# Editing an antibody Fv against a DNA-binding protein from Arcobacteraceae

The target was a DNA-binding protein from Arcobacteraceae: MNLEEEKREIIEDINKMNTESRLWLNTKELSKYLKVSIPLLESWRAKAFGPAYSNLGKRKIIYLKKDIAEFIIYNKVKNL

The starting Fv, numbered sequentially along each chain, was: VH: QVQLQESGPGLVKPSETLSLTCTVSGGSISDRAWTWIRQPPGKGLEWIGYILDDGRTNYNPSLKSRVTISVDTSKSQFSLKLSSVTAADTAVYYCATDIYDDDGNYFAADVWGHGTTVTVSS VL: DIQMTQSPSSVSASVGDRVTITCRASQGIIFMVAWYQQKPGKAPKLLIYAANILASGVPSRFSGSGSGTDFTLTISSLQPEDFATYYCQQDFLNTETFGQGTKVEIK

Structure prediction before any mutation:
Amino acid sequence: MNLEEEKREIIEDINKMNTESRLWLNTKELSKYLKVSIPLLESWRAKAFGPAYSNLGKRKIIYLKKDIAEFIIYNKVKNL
Amino acid sequence: QVQLQESGPGLVKPSETLSLTCTVSGGSISDRAWTWIRQPPGKGLEWIGYILDDGRTNYNPSLKSRVTISVDTSKSQFSLKLSSVTAADTAVYYCATDIYDDDGNYFAADVWGHGTTVTVSS
Amino acid sequence: DIQMTQSPSSVSASVGDRVTITCRASQGIIFMVAWYQQKPGKAPKLLIYAANILASGVPSRFSGSGSGTDFTLTISSLQPEDFATYYCQQDFLNTETFGQGTKVEIK
């Protein structure tokens, strides 16, 4: 499976959280999807770890689904 | 349901300061972005500026030198002051607040006041 | 400053028609576009935000699409109550800009 197909499958999986009309998640939704606490996500942001995010004008934190997918793919532990 | 109503003088003389108040009712003023928009007669919408709940303001660059937006949470009000007005400032003025998510991100003006007409004339 | 250019400036259409309105940003704004409907003497009403999210209570015949610089509002089957002026708005960073409006009128 190539990288773009794997990203698409992850995005489709995120969409199952009743988010399919959006290209992004907020921090609470990402916490639910990854099963990572909100404080841990905040710690990741402070340490420049985790999915890429945007702070745009009136938005505190927005995570694009493509960046969430990239984070998941690039942080996989390789099975032998 | 949150409701917004603009109030202030309908007639303002040139070179004076236009001052409007938006009163929030039917809900909490804890909505986090407060926006002013205007519409000159027969023309389109013009964004004036907003204030966020943390006090950050951003203004239309064409108006920035003359605009002040403020919030009084104890009175459930926010206000617009536009100094040195001319006939070009004649418009319907709307207050609005934004749609927001449960994480405090704001997106677009969802709730609007009814608008108040301000005429700048001698 | 980000300019938003709408086209067409007006549309003459009949009930049941599919109507498409476009908005072009002068720079990339990812998905930070809203669409509003305004009837004479009334405040604007939010239809779409974040390019494609339907606001609460808005009929599903309205849809938004696009990303980057090119955005579209579509009315799949025009209804009598849809004759109005439509505005796009960018809210990408610290400033906001409306398009000049598109009037949808009865043919």

All structures were predicted, and all outcomes were computed from the modelled interfaces rather than measured.

## H:p.Ala108Val and L:p.Phe31Tyr

The first mutant enlarged heavy-chain H:Ala108, which had no stable target contact, and added a hydroxyl to light-chain L:Phe31, which lay against target Trp24 and Leu64. The changes seemed to hurt predicted binding severely and were discarded. The complex could not be modelled reliably. The hydroxyl may have suited the hydrophobic patch poorly, or valine may have disturbed CDR-H3.

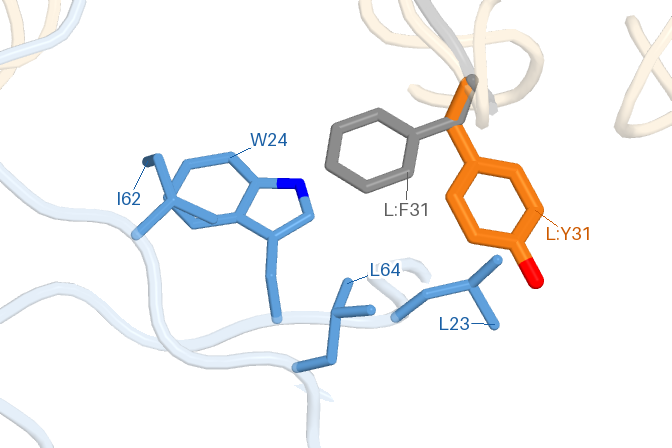
L:p.Phe31Tyr is overlaid on the earlier pose, with the old side chain gray, the new one orange, and target Leu23, Trp24, Ile62 and Leu64 blue. Only one of the repeated predictions is pictured each time, with dashes for its possible hydrogen bonds; only those that persist from model to model count as bonds in the text.

## H:p.Leu52Asp and H:p.Asp98Glu

Both edits surrounded target Lys58, which rested against H:Leu52 and formed a salt bridge with H:Asp98. Following them, the Fv was predicted to bind far more weakly, and neither was kept. No dependable pose emerged. The lysine may need both nonpolar support and a precisely placed carboxylate.

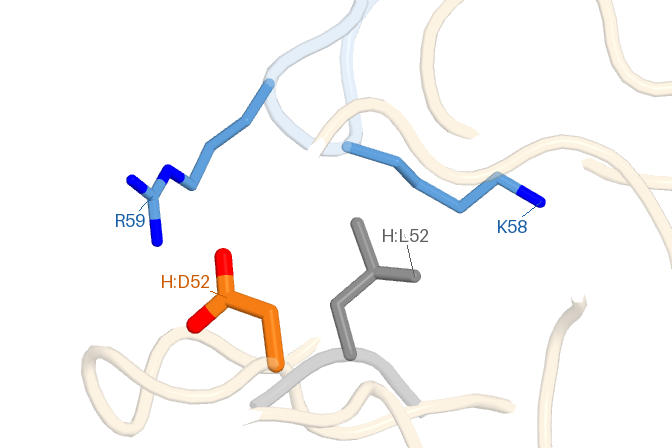
H:p.Leu52Asp is shown with target Lys58 and Arg59.

## H:p.Asp103Tyr and L:p.Asp91Ser

H:Asp103 touched target Asn26 and hydrogen-bonded to Thr27, while L:Asp91 held target Arg59 through a salt bridge and a backbone hydrogen bond. As far as predicted binding went, substituting tyrosine and serine was highly detrimental, and both were dropped. The Fv's placement became uncertain, perhaps through the missing charge pair or the aromatic bulk.

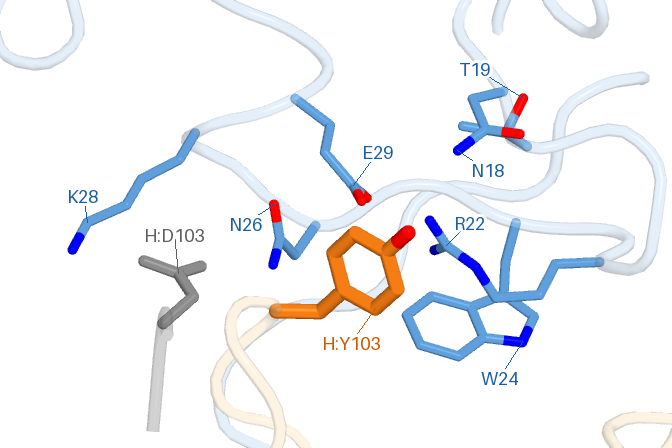
H:p.Asp103Tyr is overlaid on the earlier pose near target Trp24, Asn26 and Lys28.

## H:p.Asn105Met and L:p.Ile53Leu

H:Asn105 contacted target Arg59 and Ile62 and hydrogen-bonded to the backbone of Lys60 and Ile61; L:Ile53 lay against target Arg22 and Trp24. For the methionine and leucine pair, predicted binding was much lower, so the starting Fv remained the working design. No reliable pose was found. Methionine cannot reproduce the amide's hydrogen bonds, although leucine may also have contributed.

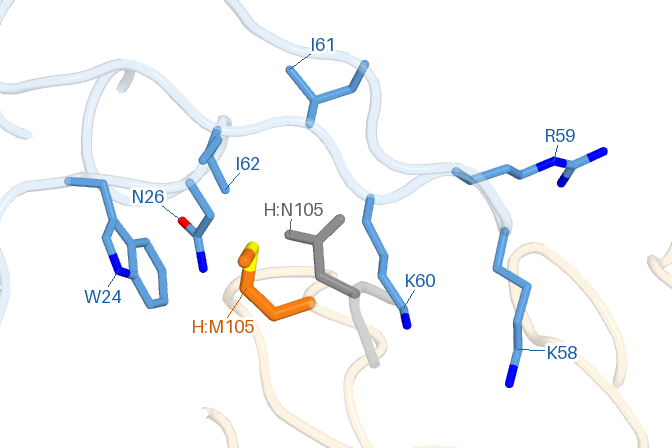
H:p.Asn105Met is shown with target Arg59, Lys60, Ile61 and Ile62.

## H:p.Asn105Ser

The same CDR-H3 asparagine, bonded to the target strand, was next changed alone to serine. Binding was computed for this edit, which hurt it, and asparagine stayed. The pose was again uncertain. Serine is polar but was probably too short to make the same backbone bonds.

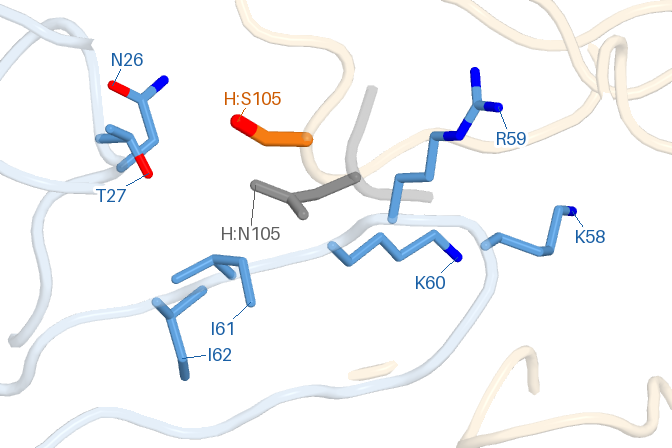
H:p.Asn105Ser is shown with target Arg59, Lys60, Ile61 and Ile62.

## L:p.Leu93Thr

In CDR-L3, L:Leu93, which leaned on target Leu56, became a smaller, more polar threonine. The change seemed to help predicted binding and entered the working design. L:Thr93 only grazed target Gly57, and H:Asp103 lost its packing and one hydrogen bond with target Thr27. These contacts did not explain the gain.

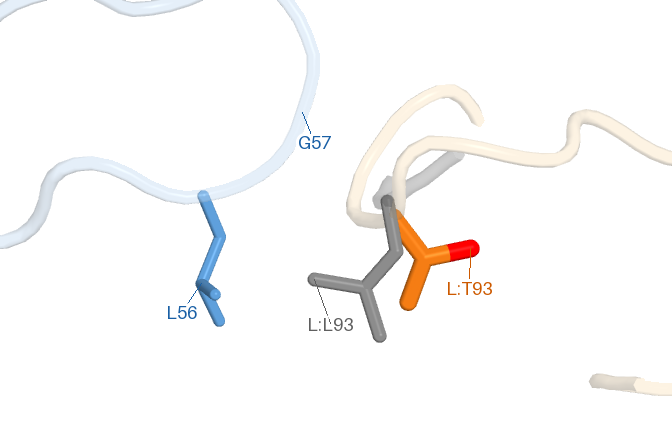
L:p.Leu93Thr is shown with target Leu56 and Gly57.

## H:p.Arg56Leu and H:p.Phe107Met

H:Arg56 brushed target Gly57, whereas H:Phe107 packed against target Trp24 and Arg59 and bonded through its backbone to Lys58. Following their replacement with leucine and methionine, the Fv was expected to bind much more weakly, and both edits were rejected. No trustworthy complex was obtained. Losing the aromatic ring was a plausible cause, though it was not tested alone.

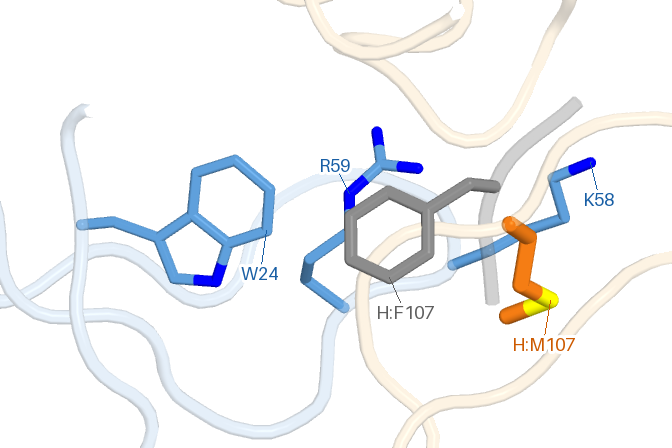
H:p.Phe107Met is overlaid on the earlier pose with target Trp24, Lys58 and Arg59.

## H:p.Ala33Ser and H:p.Asp103Ala

H:Ala33 in CDR-H1 had no persistent target contact; H:Asp103 touched target Asn26 and Lys28 and bonded to the Thr27 backbone. As far as modelled binding went, the serine and alanine pair was beneficial, and both were carried forward.

H:Ser33 still lacked a stable contact, and H:Ala103 rested on target Asn26. Elsewhere, H:Asp53 and H:Asp54 gained salt bridges to target Arg59, which also came near the like-charged H:Arg56. H:Asp102 lost a backbone bond to target Lys28, and H:Asn105 lost its packing against target Arg59 and its bond to the Lys60 backbone. The new charge pairs may have outweighed these costs, but neither edit could be credited alone.

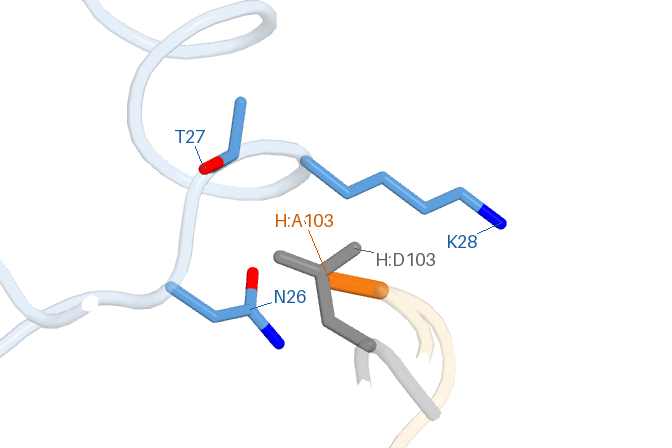
H:p.Asp103Ala is shown with target Asn26, Thr27 and Lys28.

## H:p.Asn105Ile and H:p.Tyr106Ala

H:Asn105 now lay against target Lys60 and bonded to the Ile61 backbone. H:Tyr106 contacted target Lys58 and Arg59, with a backbone bond to Lys60. For isoleucine and alanine at these positions, computed binding was far lower, and neither was retained. The mutant could not be placed reliably, possibly because it lacked both the amide and the neighbouring aromatic surface.

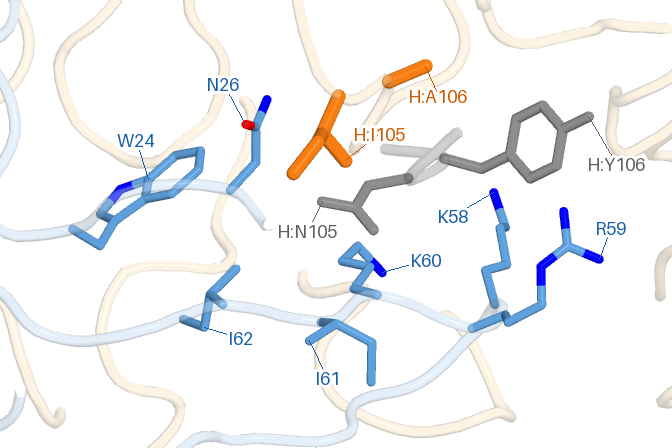
H:p.Asn105Ile and H:p.Tyr106Ala are overlaid on the earlier pose with target Lys58, Arg59, Lys60 and Ile61.

## H:p.Asn105Ser and L:p.Phe92Tyr

Serine again replaced the strand-binding H:Asn105, while tyrosine replaced L:Phe92, which touched target Leu56 and shared a backbone hydrogen bond with Gly57. Binding was modelled for the pair, which hurt it greatly, and the working design stood.

L:Tyr92 preserved both contacts, but H:Ser105 scarcely reached target Lys60. H:Asp102 lost its bond to target Asn26, H:Ala103 shifted from Asn26 to Thr27, and H:Arg56 settled against target Arg59. Serine, already unfavourable alone, was the likelier cause.

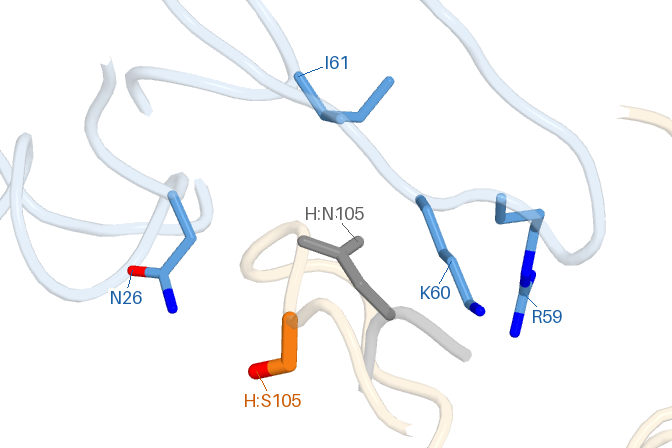
H:p.Asn105Ser is shown with target Asn26, Arg59, Lys60 and Ile61.

## H:p.Asn105Glu

Glutamate alone then replaced H:Asn105 beside target Lys60 and Ile61. The change seemed to hurt predicted binding badly and was abandoned. No credible pose resulted. Despite the basic target residues nearby, a longer side chain unable to donate hydrogen bonds probably matched the strand backbone poorly.

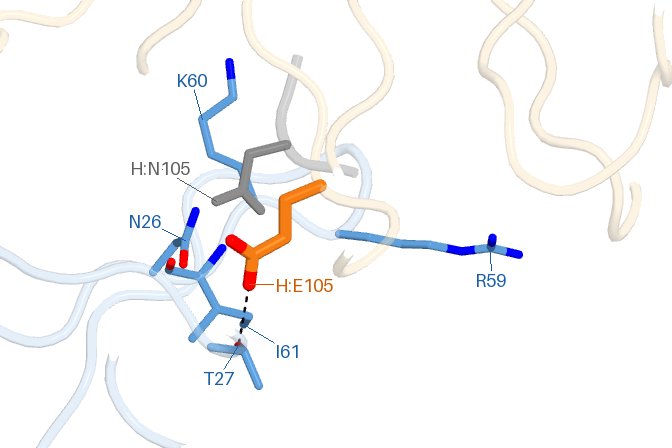
H:p.Asn105Glu is shown with target Arg59, Lys60 and Ile61.

## H:p.Ala103Pro

H:Ala103, resting on target Asn26, became proline. Following this edit, the Fv was predicted to bind far more weakly, so alanine was kept. H:Pro103 made no lasting target contact. H:Asp102 exchanged its salt bridge with target Lys28 for a bond to that residue's backbone, while H:Asp98 and L:Phe31 lost packing against target Lys58 and Leu23, respectively. Proline's rigid backbone may have reshaped CDR-H3.

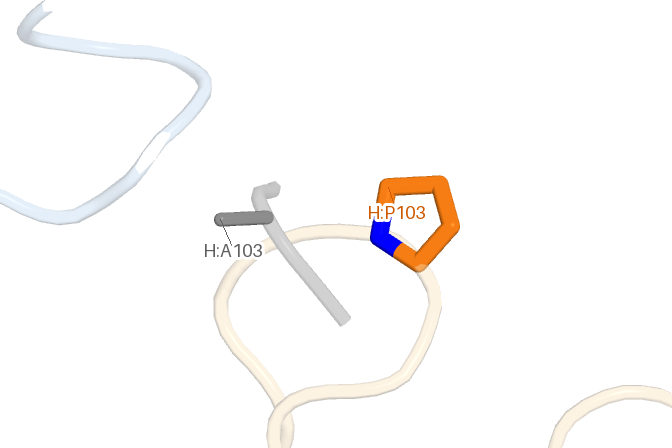
H:p.Ala103Pro is shown with the old binder overlaid on the new pose and no target residue near enough to draw.

## H:p.Gly104Arg

H:Gly104, in marginal contact with target Arg59, became arginine. As far as predicted binding went, the edit was strongly detrimental and was not adopted. The binding arrangement was unresolved. The loop may require glycine's flexibility, or a bulky cation may have been repelled by the basic target strand.

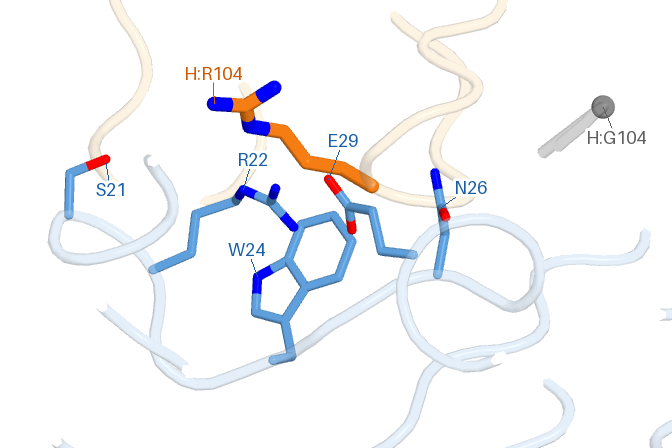
H:p.Gly104Arg is overlaid on the earlier pose near target Arg22, Trp24 and Asn26.

## L:p.Ile30Leu and L:p.Phe92Tyr

L:Ile30 in CDR-L1 only skimmed target Ser54, Leu56 and Ile62, while L:Phe92 contacted target Leu56 and the Gly57 backbone. For leucine and tyrosine together, predicted binding was higher, and both joined the working design. L:Leu30 now packed against target Leu56, and L:Tyr92 retained the phenylalanine's contacts. Leucine's different branching may have improved the fit, although neither edit was tested alone.

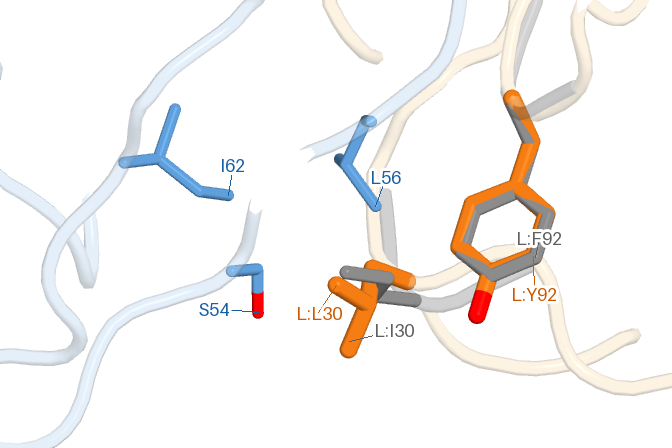
L:p.Ile30Leu and L:p.Phe92Tyr are shown with target Ser54, Leu56 and Ile62.

## L:p.Thr95Val

L:Thr95 in CDR-L3, which had no consistent target contact, became the similarly shaped valine. Binding was computed for this edit, which neither clearly helped nor hurt it, and threonine remained. L:Val95 also lacked a stable contact, probably explaining why the hydroxyl mattered little.

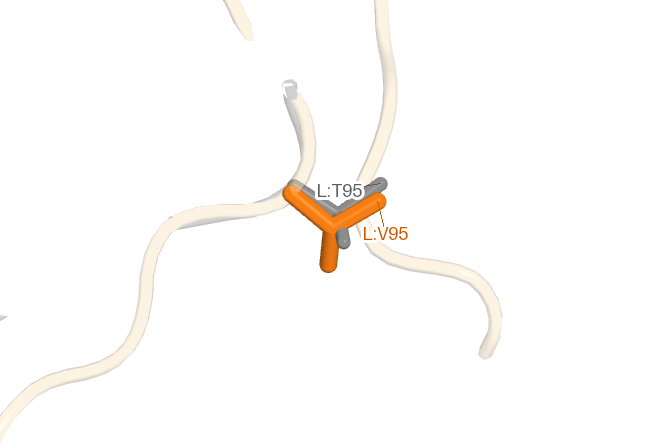
L:p.Thr95Val is shown with no target residue close enough to draw.

## The resulting design and the target's preferences

The best design combined H:p.Ala33Ser, H:p.Asp103Ala, L:p.Ile30Leu, L:p.Phe92Tyr and L:p.Leu93Thr. Its interface was confidently modelled, and its predicted binding was far better than that of the starting Fv.

Its sequence was: VH: QVQLQESGPGLVKPSETLSLTCTVSGGSISDRSWTWIRQPPGKGLEWIGYILDDGRTNYNPSLKSRVTISVDTSKSQFSLKLSSVTAADTAVYYCATDIYDDAGNYFAADVWGHGTTVTVSS VL: DIQMTQSPSSVSASVGDRVTITCRASQGILFMVAWYQQKPGKAPKLLIYAANILASGVPSRFSGSGSGTDFTLTISSLQPEDFATYYCQQDYTNTETFGQGTKVEIK

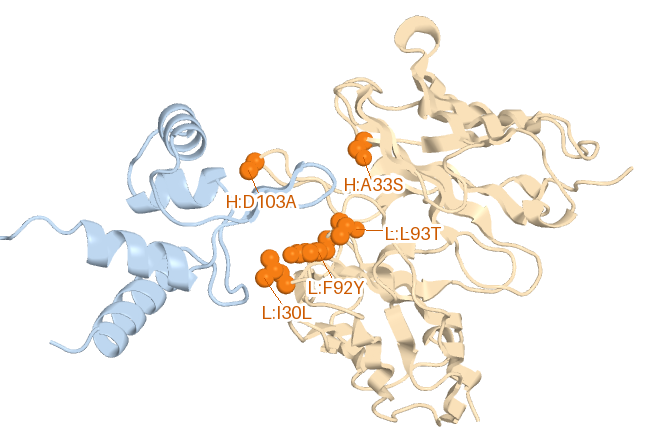
The final complex is shown with the target pale blue, the binder pale orange and the side chains that differ from the start as orange spheres.

The predictions favoured carboxylates facing the target's basic residues: H:Asp98 and L:Glu96 at Lys58, H:Asp53 and H:Asp54 at Arg59, H:Asp102 at Lys28, and L:Asp91 at Lys60, which had replaced Arg59 as its partner. Aromatic and aliphatic side chains supplied the packing. H:Tyr50, H:Leu52 and H:Tyr106 surrounded target Lys58, H:Phe107 and L:Phe31 met target Trp24, and L:Leu30, L:Met32 and L:Tyr92 covered target Leu56.

Within CDR-H3, the models favoured hydrogen bonds from H:Asp101 and H:Asp102 to target Asn26, followed by the small H:Ala103 and H:Gly104, then the H:Asn105 amide against the target Ile61 backbone. They argued most directly against replacing that asparagine, placing proline at H:103 or placing arginine at H:104. Less certainly, because the evidence came from paired edits, they also disfavoured removing the rings of H:Tyr106 and H:Phe107 or disturbing the salt bridges of H:Asp98 and L:Asp91.